# Shaping a nanobody interface against a Rhizobium DUF1905 protein

## The starting interface

The starting design is a 113-residue nanobody whose CDR1 and CDR2 loops lie across a largely aromatic surface of a DUF1905 domain-containing protein from Rhizobium. Every structure and binding outcome here comes from computation, not experiment.

Target sequence: MEFEAEIWKYEGPGGWHFVTVPGDIGFQIKAENGFDGPGWGMIKVRATVQGASVETSIFPDKTSGSYLLPLKASLRKAARLAAGDTIRVRLNIIA

Starting nanobody: DVQLVESGGGLVQPGGSLRLSCAASESITKFLYMAWYRQGPGEQRELVAVILVIGSTYYADSVKGRFTISRDNAKNMVYLLMSNLRPEDTAVYYCNREGLDPWGQGTQVTVSS

Numbering is sequential along each chain and follows no antibody scheme. Target residues are labelled as such; all others are the nanobody's.

In CDR1, T29 rests on target P13 and makes a backbone hydrogen bond to target W16. L32 meets target W16, F59 and P70, and Y33 also touches target F59. In CDR2, L52 contacts target F59, V53 meets target W16, and I54 reaches target Y10 and F18. V50, Y58 and framework L47 gather around target W40, with Y58 extending to target F59 and P60.

Each candidate is made from, and compared with, the working design, meaning the best one so far.

## The loops facing target W16, W40 and F59

The L52T+Y58K candidate boosts predicted affinity. T52 still touches target F59. K58 keeps only target W40, giving up the tyrosine's other contacts and its hydrogen bond to the target P60 backbone. Y33 leaves target F59, while I54 gains it and L32 gains target S57. The loops may settle better, but neither edit can be credited alone. Both enter the working design.

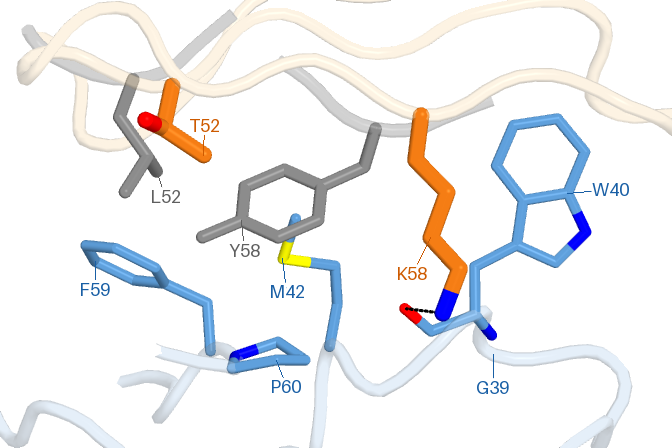
L52T+Y58K near target W40, F59 and P60, with old side chains gray, new ones orange and target residues blue. These views use one predicted model apiece and draw its polar contacts as dashes; the text counts only contacts that most of the models share.

Y33R+Y59F brings a predicted loss of affinity. R33 retains the tyrosine's contact with target M42 and adds a hydrogen bond to the target G39 backbone, but L32 trades target F59 for target M42. Position 59 only grazes target W40 with either ring. The new bond evidently does not make up for the other changes.

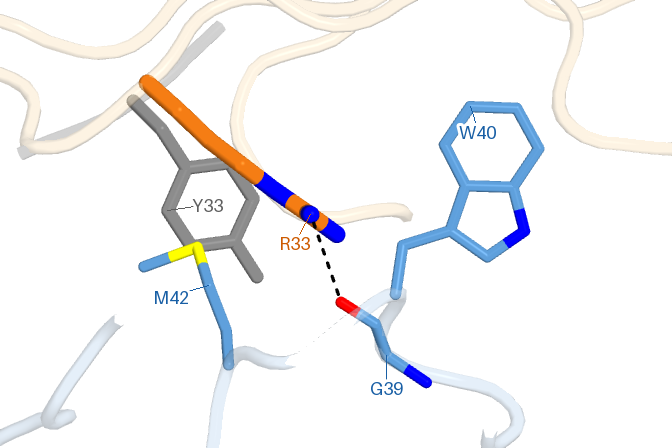
Y33R beside target G39, W40 and M42.

The V53L candidate is modelled to bind far less tightly. Valine touches only target W16, whereas leucine also reaches target Y10, F18 and F59. Meanwhile L32 and T52 lose target F59, and I54 loses target F18. The larger side chain seems to gain its contacts by displacing its neighbors.

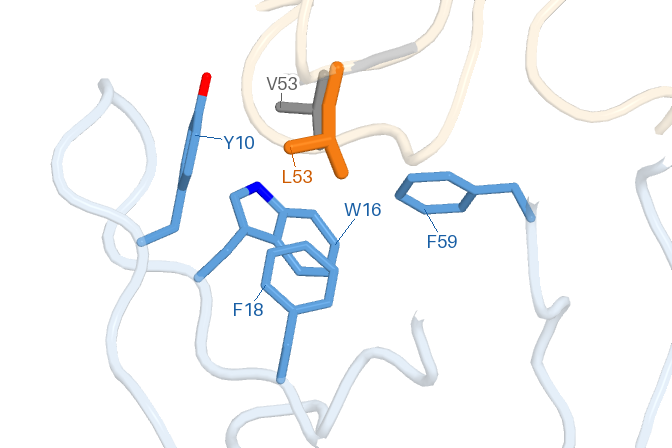
V53L among target Y10, W16, F18 and F59.

F31N+L32E is expected to bind much worse. F31 only brushes target W16, but L32 lies against target W16, S57, F59 and P70. The edited nanobody cannot be placed reliably, so its contacts are unknown. A charge on this mostly nonpolar patch is a plausible cause.

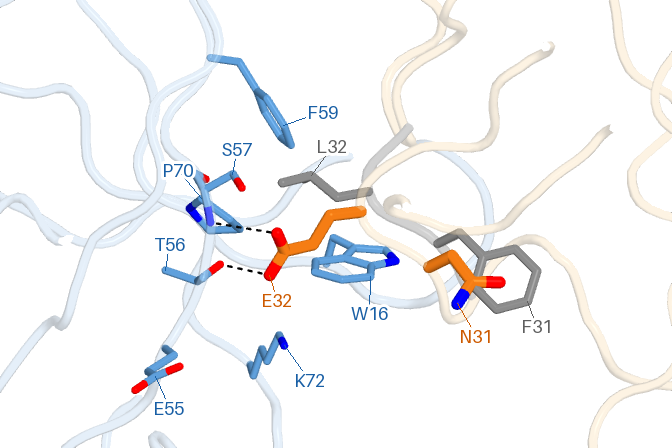
F31N+L32E near target W16, S57, F59 and P70.

I54Y+K58M severely compromises predicted affinity. Again, no dependable binding arrangement emerges. Tyrosine may be too bulky for the isoleucine's place against target Y10, F18 and F59, though the edit beside target W40 could also contribute.

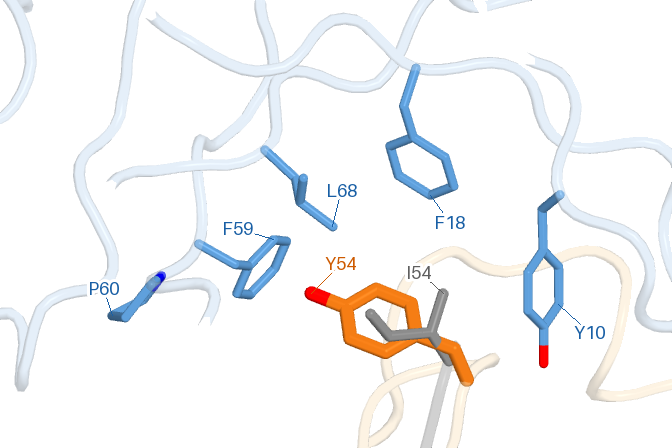
I54Y near target Y10, F18 and F59.

T52I leaves predicted affinity about level. Isoleucine touches target F59 just as threonine does, so the hydroxyl appears dispensable. The working design keeps T52.

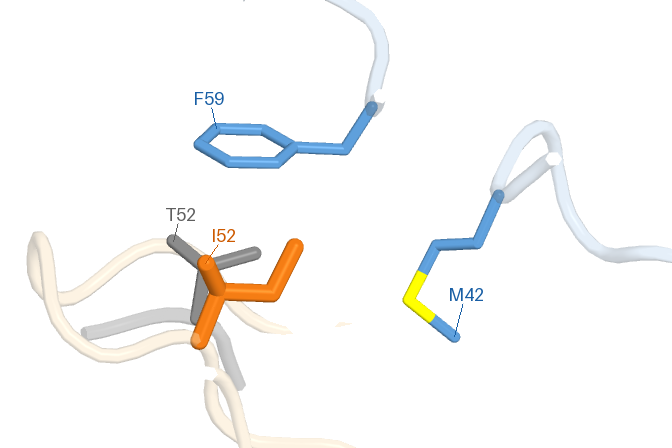
T52I beside target M42 and F59.

The Y59F candidate is modelled to bind about as tightly as the working design, and is not adopted. Both rings merely skim target W40. This points to Y33R as the likely source of the earlier paired loss.

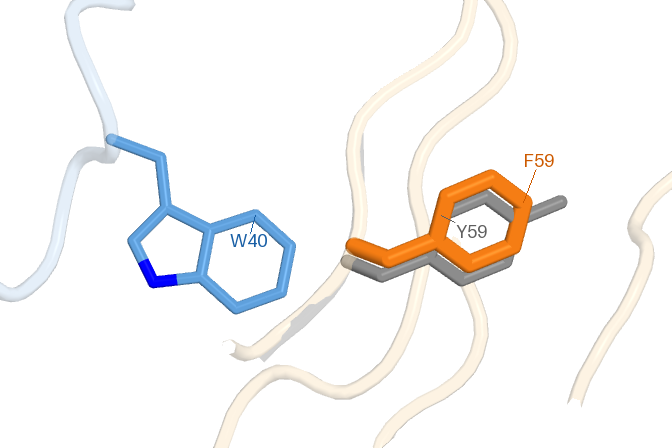
Y59F beside target W40.

## CDR2 and its neighbors along the aromatic surface

K58F is expected to bind better. Where lysine touches only target W40, phenylalanine spreads across target W40, M42, F59 and P60. S56 gains target F59 as L32 loses it. A flat, nonpolar ring plausibly covers this surface better than a flexible, charged chain. F58 joins the working design.

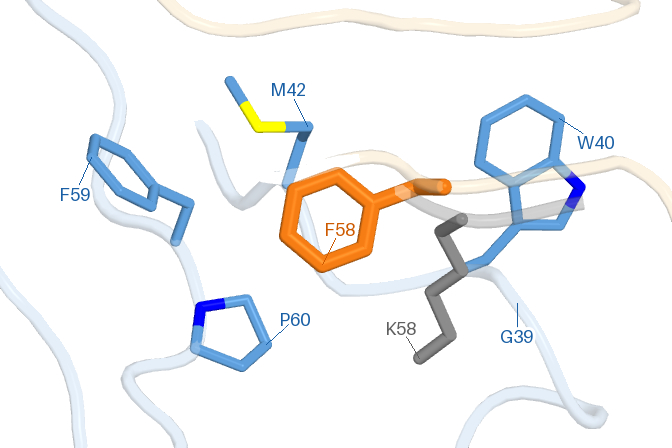
K58F among target W40, M42, F59 and P60.

Y59F, now alongside F58, has little effect on predicted affinity. The ring lightly touches target G39 as well as target W40, while V50 and A60 lose target W40. These shifts appear to matter little, and Y59 stays.

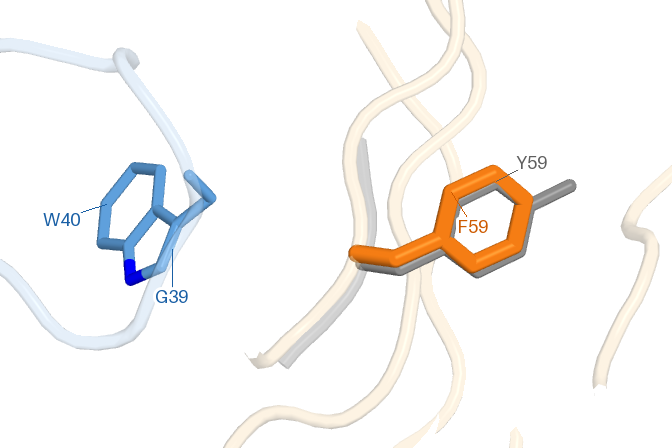
Y59F near target G39 and W40.

V53M+Y59T brings a large predicted loss. M53 reaches beyond target W16 to target F18, F59 and P70, while position 59 remains marginal. L32 gains target K72 and I54 a backbone hydrogen bond to target Y10. However, L32 loses target S57, and I54 and S56 lose target F59. The resemblance to V53L suggests crowding, though Y59T is not tested separately.

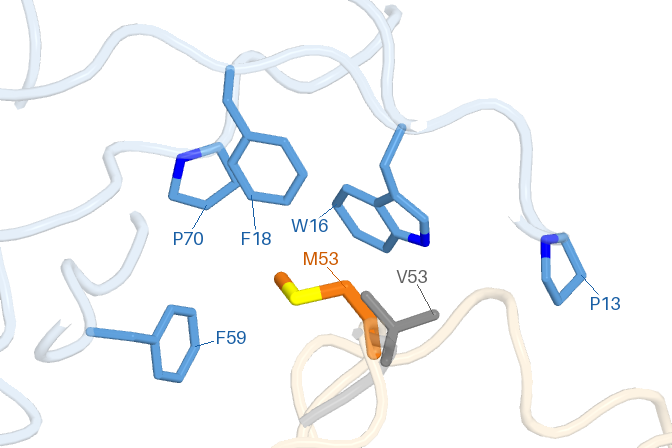
V53M among target W16, F18, F59 and P70.

The S56M candidate is modelled to bind far less tightly. Methionine keeps the serine's contact with target F59 and adds target P60 and D61, while L32 regains target F59. These gains do not explain the result; a nonpolar chain beside an acidic residue may be unfavorable.

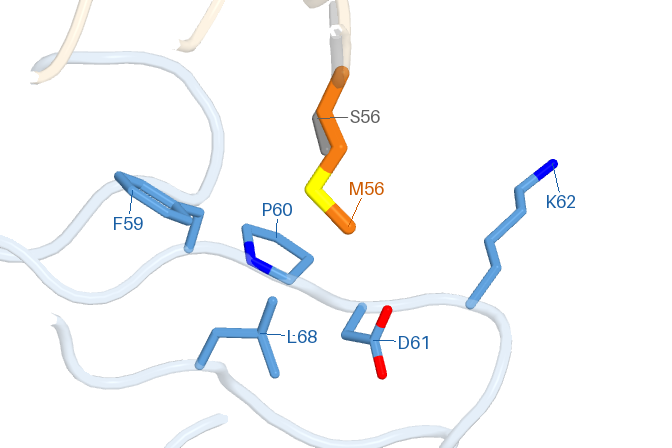
S56M near target F59, P60 and D61.

T29S+T52L is expected to bind much worse. S29 preserves the contact with target P13 and the backbone bond to target W16, and L52 still meets target F59. Around them, L32 and Y33 regain target F59 while I54 and S56 lose it, and L32 swaps target S57 for target F18. This partly reverses the shifts seen with L52T+Y58K, suggesting a role for position 52 without isolating it.

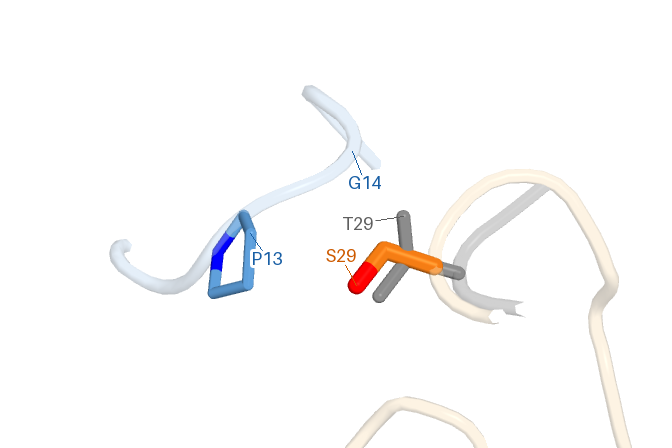
T29S beside target P13 and G14.

S56F lowers predicted affinity. The new ring touches target F59 and D61, and L32 regains target F59, but F58 loses it. As with methionine, a large nonpolar group approaches the aspartate and fares worse than the small, polar serine.

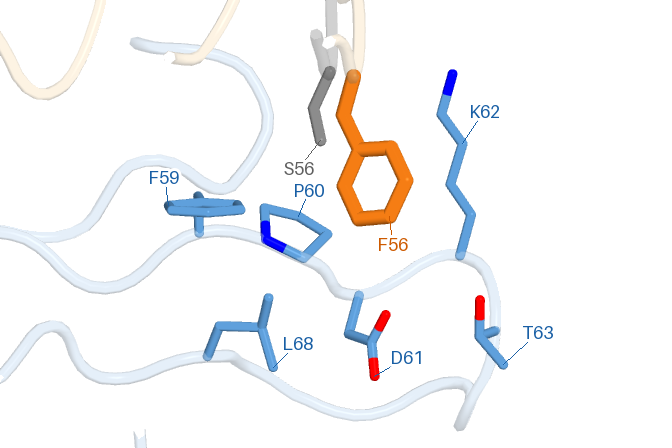
S56F near target F59 and D61.

T52V also brings a predicted loss. Valine maintains the contact with target F59, but S56 loses its own. Since isoleucine is tolerated, the missing hydroxyl is not a sufficient explanation, and the cause remains unclear.

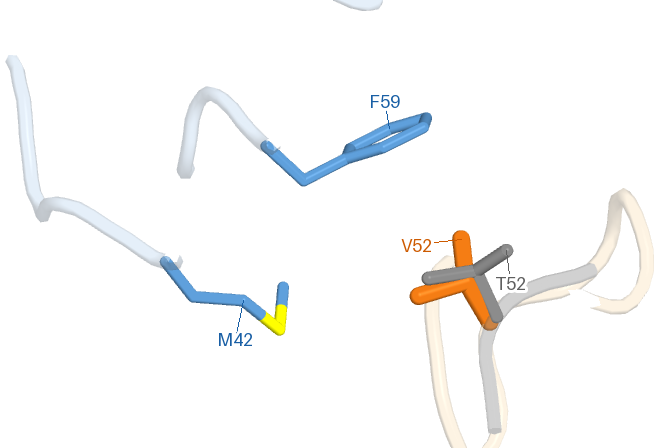
T52V beside target M42 and F59.

## The target W40–M42 loop and the adjoining strands

The V50E candidate is modelled to bind more tightly. Glutamate retains the valine's contacts with target W40 and M42 and adds a hydrogen bond to the target M42 backbone. L32 gains target M42, while F58 exchanges it for target G41. The carboxylate probably pays its way by pairing with an available backbone NH. E50 is carried forward.

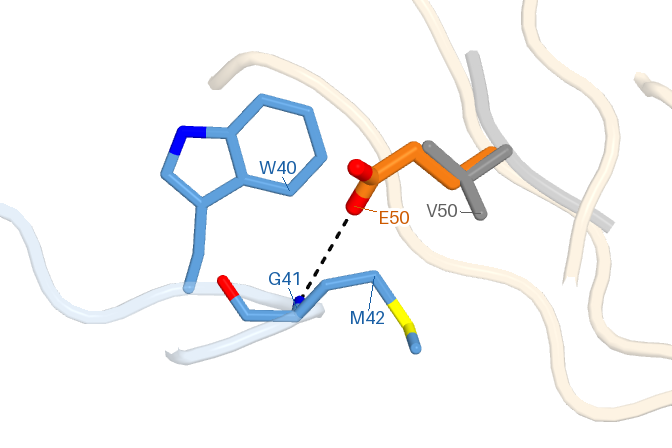
V50E beside target W40, G41 and M42.

L32R is expected to bind much worse. Leucine sits against target W16, M42, S57 and P70, whereas arginine leaves the complex without a trustworthy model. This single edit supports the inference that the site suits a compact hydrophobic side chain.

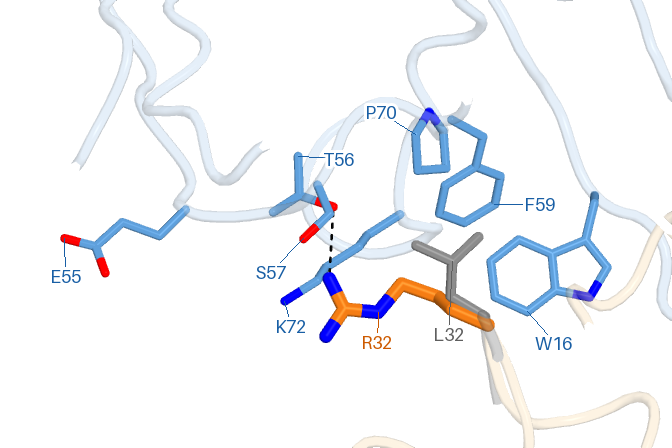
L32R near target W16, S57, P70 and K72.

T52K+Y59R sharply reduces predicted affinity. The binding geometry becomes too uncertain to describe. Lysine is probably ill suited to the threonine's place against target M42 and F59, but arginine at the edge of target W40 may share responsibility.

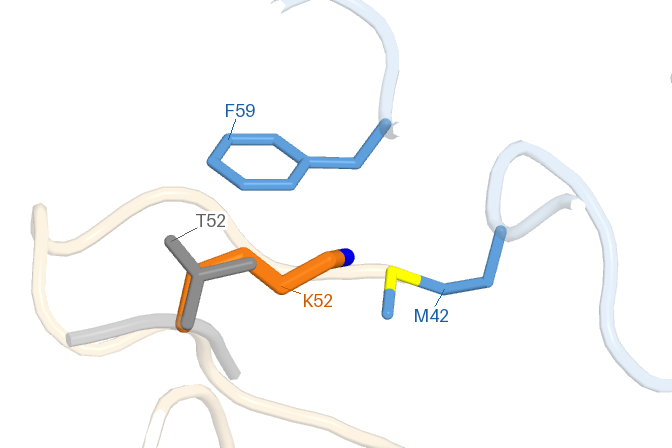
T52K near target M42 and F59.

F31L+F58Y brings a predicted loss. Position 31 still only brushes target W16. Y58 keeps the phenylalanine's contacts and restores the hydrogen bond to the target P60 backbone, but E50 no longer nestles against target M42. The added bond does not secure a gain, and the two edits' effects cannot be separated.

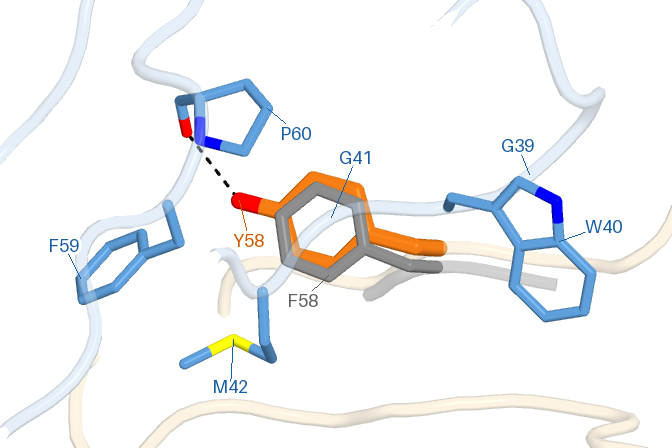
F58Y among target W40, G41, F59 and P60.

The L32E+F58G candidate is modelled to bind far less tightly. E32 forms hydrogen bonds to target T56 and the target S57 backbone, plus a salt bridge to target K72, and E98 gains a backbone bond to target K44. However, position 32 leaves target M42, glycine makes no lasting contact, and S56 loses target F59. The polar gains apparently cannot replace the leucine and the aromatic ring together.

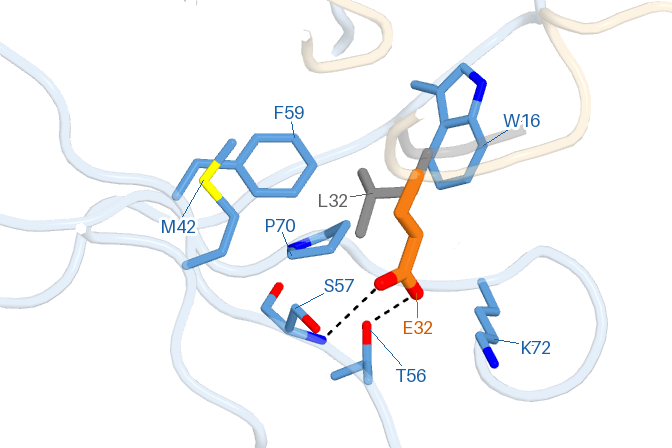
L32E near target T56, S57 and K72.

## What the target asks of a binder

The best design overall carries V50E+L52T+Y58F relative to the start. It is predicted to bind far better, with a confidently modelled interface.

Final nanobody: DVQLVESGGGLVQPGGSLRLSCAASESITKFLYMAWYRQGPGEQRELVAEITVIGSTFYADSVKGRFTISRDNAKNMVYLLMSNLRPEDTAVYYCNREGLDPWGQGTQVTVSS

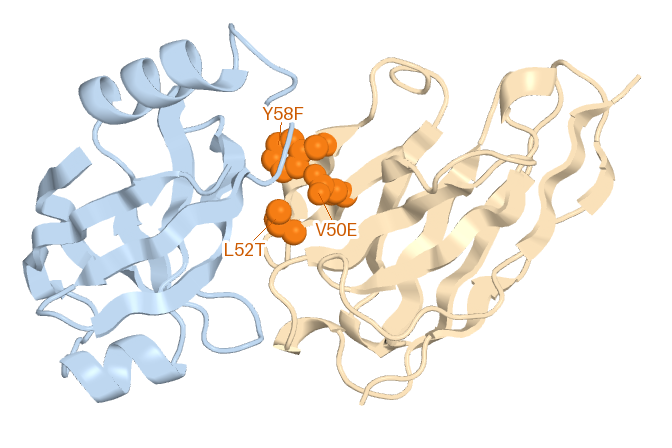
The final complex, with the target pale blue, the nanobody pale orange and the side chains that differ from the start as orange spheres.

The predictions favor close nonpolar contact with the target's aromatic residues. Phenylalanine at position 58 covers target W40, G41, F59 and P60, with L47 and A60 also meeting target W40. Leucine at 32 spans target W16, M42, S57 and P70. Valine at 53 fits against target W16, and isoleucine at 54 meets target Y10, F18 and F59.

Polar groups are favored in specific places: glutamate at 50 to bond with the target M42 backbone, and a small serine at 56 beside target F59. Threonine suits 52, where isoleucine is comparable in the one background tested. T29 retains its backbone bond to target W16, and peripheral position 59 accepts tyrosine or phenylalanine.

The predictions disfavor charge at 32, longer side chains at 53, large nonpolar groups at 56, valine at 52 and probably arginine at 33. An extra contact or hydrogen bond is no guarantee of improvement, especially when neighboring residues lose their own contacts to accommodate it.